User: The target is endoribonuclease YbeY from Actinomycetes.

Target sequence: MSIDVANESGREVDENALVDLAGFVLGRLRIHPLAELSLLLVDEAAMTELHERWMDEPGPTDVLSFPMDELRPAPDEADEPQQGLLGDVVLCPQVAARQAHKAGHSPEQELELLCTHGILHLLGYDHAEPEEHTEMFGLQDELLREWRAGRGVATGSAGAGPGESGGETTP

Starting nanobody, numbered sequentially along the chain: EVQLVESGGGVVQPGGSLRLSCVASRIQMARVINAWYRQTPGNQRDWLATIIQPEITIYADSVKGRFTVSRDNAKNTVYLQMNSLRPEDTALYYCRDLHLAYWGQGTLVTVSS

Reply: All structures and binding effects here are computed predictions rather than measurements.

User: The first round is I56V/I58V/H99K. Binder I56 touches target L50, W54 and F66, I58 touches target L50, and H99 meets target S38 and L85 and hydrogen-bonds to D88. Can this variant out-bind the starting design?

Reply: No, it is predicted to fall short. No reliable pose emerges, and the blame cannot be assigned to one mutation.

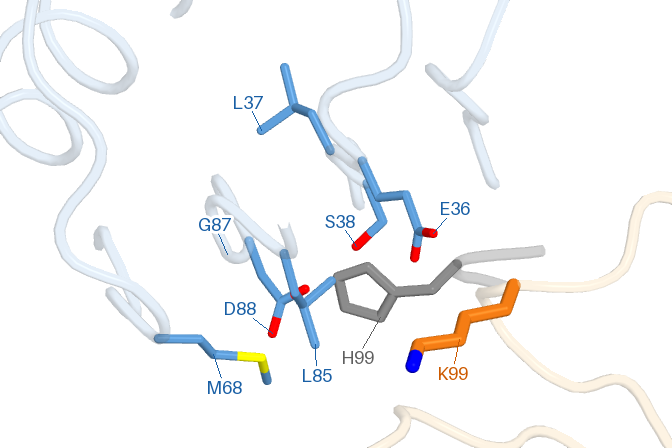
H99K overlaid on the starting pose near target S38, L85 and D88, with the old side chain gray, the new one orange and target residues blue. These views use one predicted model apiece and draw its polar contacts as dashes; the description keeps to bonds found in a majority of the models.

User: In the binder, I33 rests against target D88 and P54 against target W54. Does I33R/P54S show enhanced affinity?

Reply: No, predicted affinity is diminished. The model finds no convincing pose, so the starting design remains the baseline.

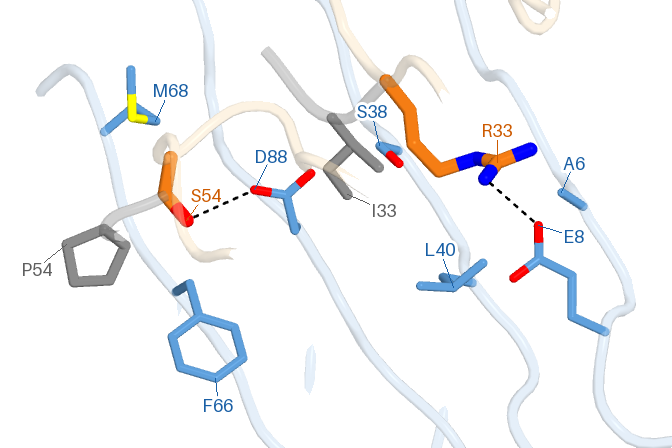
I33R/P54S with target S38, L40, M68 and D88.

User: Is I33R/L98Q/H99K harmful or helpful? Besides those I33 and H99 contacts, binder L98 touches target A6.

Reply: Very helpful in the prediction, and it becomes the baseline. The pose shifts: binder R33 forms a salt bridge with target D4, hydrogen-bonds to S38 and leans on L40. Binder Q98 meets target S38, and K99 forms a salt bridge with target E36. Positive charges plausibly suit these acidic strands, though I33R and H99K each appeared in a losing combination, so the credit belongs to the set.

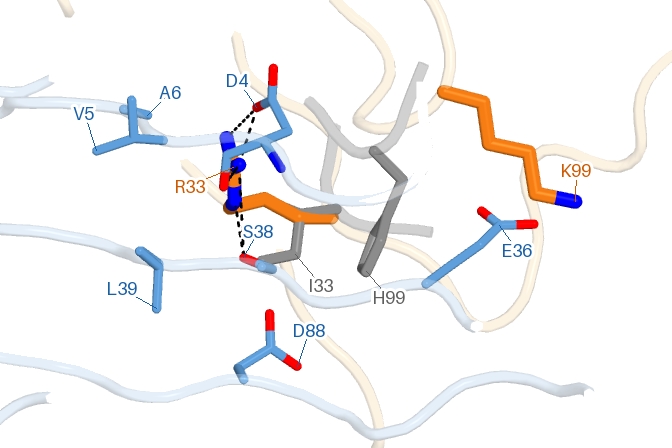
H99K and I33R near target D4, E36 and S38, with the old binder overlaid on the new pose.

User: Binder I58 now lies against target A46 and L50. Does I58M leave binding intact?

Reply: Yes, predicted binding is essentially untouched, and the baseline stays. Methionine touches target L40 and L50, apparently trading one hydrophobic fit for another.

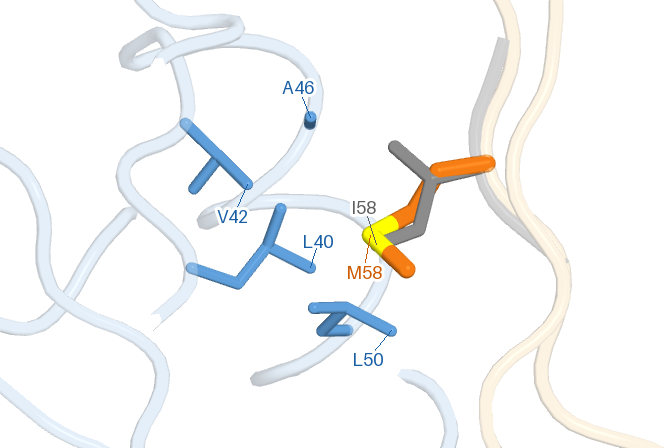
I58M with target L40, A46 and L50.

User: Binder I52 touches target F66 and D88, while P54 now has no steady partner. Can I52L/P54S out-bind the baseline?

Reply: Yes, the prediction says it can, and both mutations carry forward. Binder L52 contacts target L40 and D88. Binder S54 meets target M68 and hydrogen-bonds to D88, including through the backbone. Serine offers a hydroxyl and a backbone NH that proline lacks, which may help in this pose, although neither mutation is tested alone.

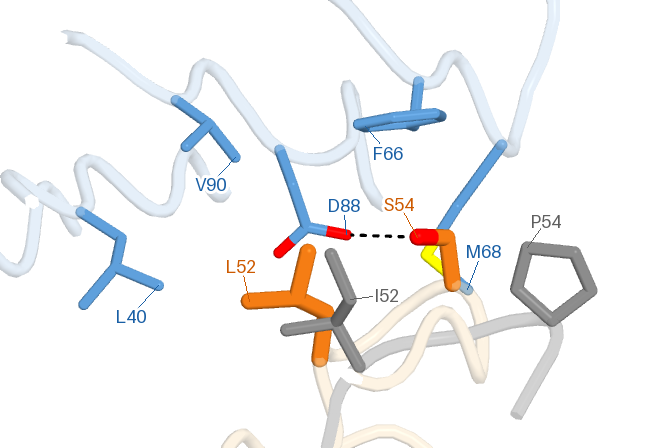
I52L/P54S with target L40, F66, M68 and D88.

User: With binder L52 against target L40 and D88, does L52Y enhance affinity?

Reply: No, modelled affinity is greatly diminished. Tyrosine hydrogen-bonds to target D4 and touches S38 and L40, but in a different pose. The ring is probably too large for leucine's place.

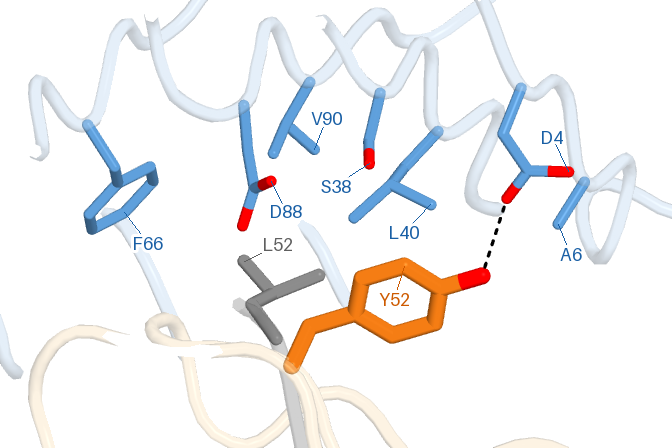
L52Y with target D4, S38, L40 and D88.

User: Binder T50 touches target L40, I56 touches target W54 and F66, and I58 touches target L50 and V90. Is T50V/I56L/I58K harmful or helpful?

Reply: It is predicted to be very harmful, leaving no dependable pose. A lysine among hydrophobic residues may be costly, but the other mutations could contribute.

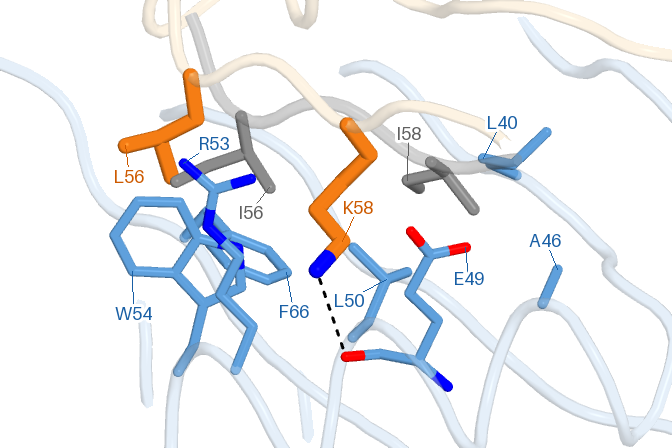
I58K and I56L with target L50, W54 and F66.

User: Does I58V alone, replacing the isoleucine against target L50 and V90, leave binding intact?

Reply: Yes, and it improves predicted binding, making a new baseline. Valine contacts target L40 and L50. Methionine reached both without a gain, so the smaller size may be what matters.

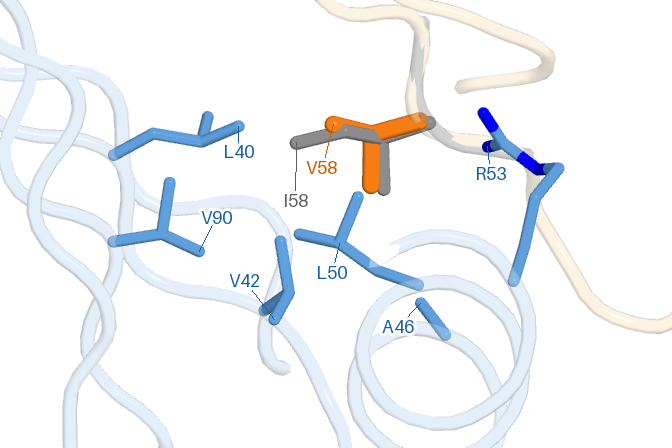
I58V with target L40, L50 and V90.

User: Binder I56 sits against target W54 and F66. Can I56V out-bind the baseline?

Reply: No, it ties in the prediction and is not kept. Valine reaches both aromatic residues, so isoleucine's extra carbon seems dispensable.

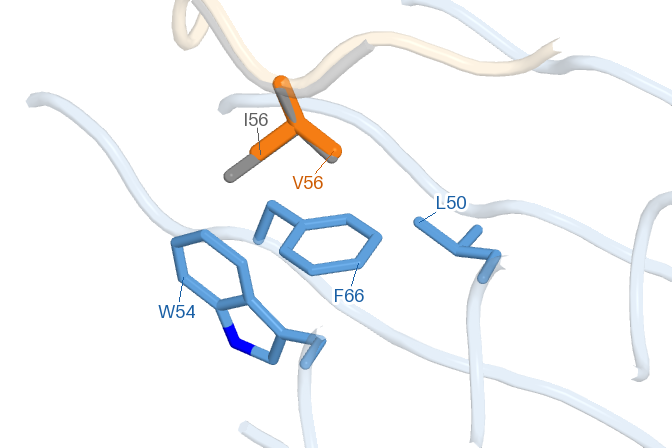
I56V with target L50, W54 and F66.

User: At that same contact with target W54 and F66, does I56L enhance affinity?

Reply: No, computed affinity is diminished. Leucine keeps both partners, but binder L52 loses target L40, and binder Q53 and S54 lose target M68. Isoleucine and valine branch next to the backbone, whereas leucine branches farther out, which may displace the CDR2 loop.

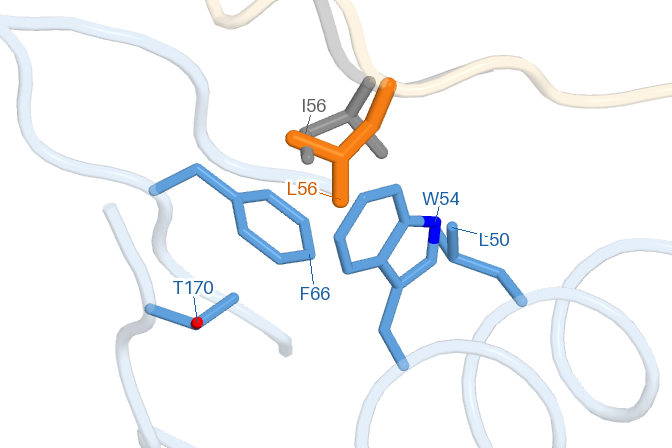
I56L with target L50, W54 and F66.

User: Is I56V/L100D harmful or helpful? Binder I56 touches target W54 and F66, and L100 has no lasting contact.

Reply: Neither: the prediction is roughly neutral, so the baseline holds. Valine keeps both contacts, and binder D100 finds no steady partner, which probably explains why its charge matters little.

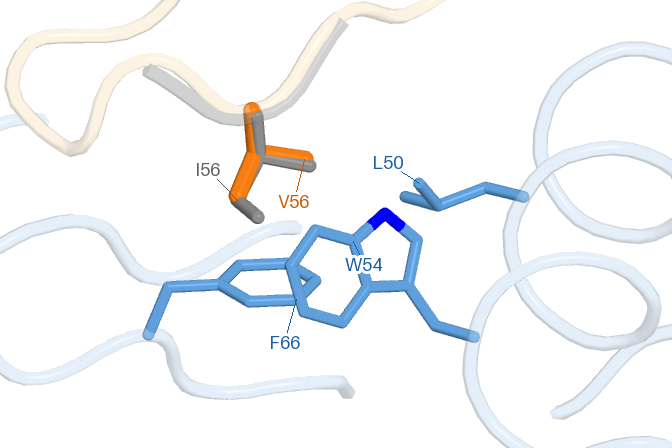
I56V beside target W54 and F66.

User: Binder V58 nestles against target L40 and L50. Does V58W leave binding intact?

Reply: No, it severely impairs predicted binding, and no credible pose remains. Tryptophan likely overfills a site that favors valine.

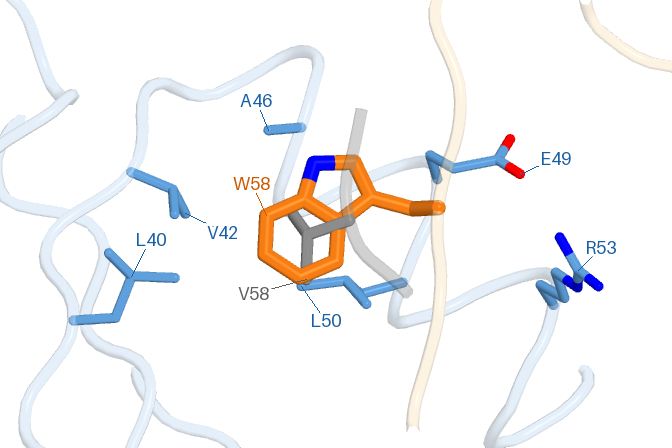
V58W with target L40, A46 and L50.

User: Binder R31 lies on target M68 and L85 and forms a salt bridge with D69. Binder Y59 only grazes target A46, E49 and R53. Can R31Y/Y59F out-bind the baseline?

Reply: No, a tie is predicted, and neither mutation is kept. Binder Y31 retains target M68 and L85 without the salt bridge, F59 stays peripheral, and binder Q53 loses target M68. The salt bridge appears replaceable, at least in this pairing.

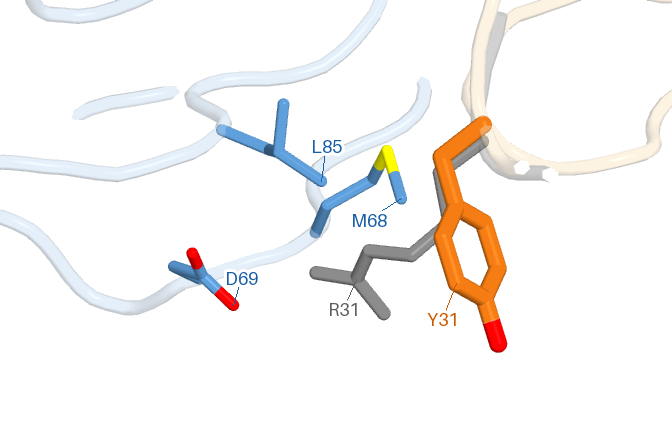
R31Y with target M68, D69 and L85.

User: Does L52P/I56T/Y59R enhance affinity? Binder L52 contacts target L40 and D88, I56 contacts target W54 and F66, and Y59 skims target A46, E49 and R53.

Reply: No, expected affinity drops sharply, with no trustworthy pose. Proline could distort CDR2, and threonine brings a hydroxyl to an aromatic patch, but the individual effects are unresolved.

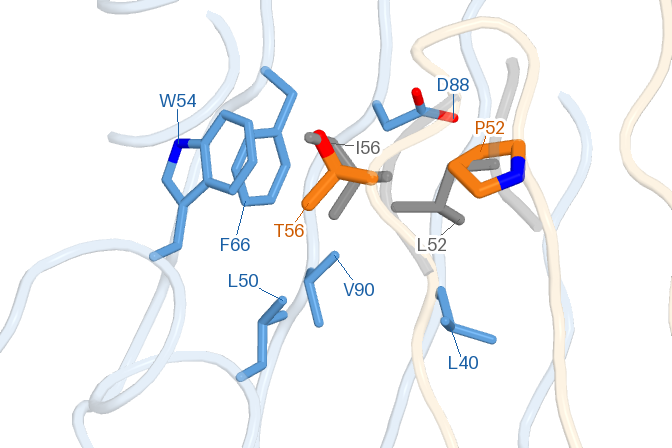
L52P and I56T overlaid on the baseline pose near target L40, W54, F66 and D88.

User: Binder Q98 only brushes target D4 and E36. Is Q98N harmful or helpful?

Reply: Neither, as predicted binding is about the same. Asparagine settles against target D4 without an evident benefit, so glutamine stays.

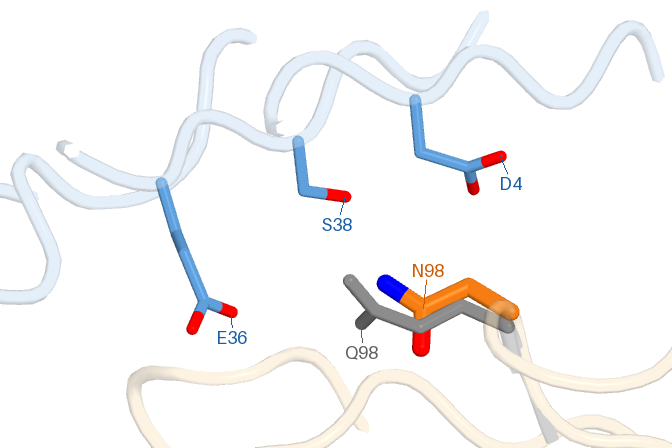
Q98N with target D4, E36 and S38.

User: Which design is best overall?

Reply: The one carrying I33R/I52L/P54S/I58V/L98Q/H99K. It has a confidently modelled interface and is predicted to bind far better than the start.

Its sequence: EVQLVESGGGVVQPGGSLRLSCVASRIQMARVRNAWYRQTPGNQRDWLATILQSEITVYADSVKGRFTVSRDNAKNTVYLQMNSLRPEDTALYYCRDQKLAYWGQGTLVTVSS

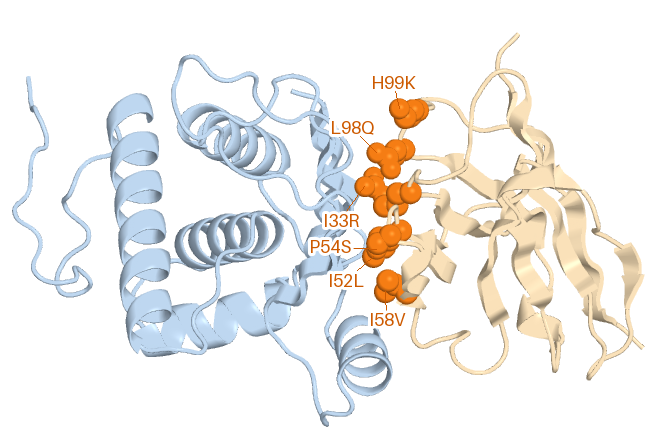
The final complex, with the target pale blue, the binder pale orange and the side chains that differ from the start as orange spheres.

User: What does this target want from a binder?

Reply: The predictions favor positive side chains at binder positions 33 and 99, facing target D4 and E36, in the combination that includes Q98. They also favor serine at binder position 54, hydrogen-bonding to target D88, together with leucine at 52 against target L40.

The hydrophobic surface prefers compact partners: valine at binder position 58 for target L40 and L50, and isoleucine or valine at 56 for target W54 and F66. Binder positions 31, 59, 98 and 100 tolerate the substitutions tried.

Avoid tyrosine at binder position 52, tryptophan at 58 and leucine at 56. Proline at 52, threonine at 56 and lysine at 58 are also suspect, though they appear only in combinations.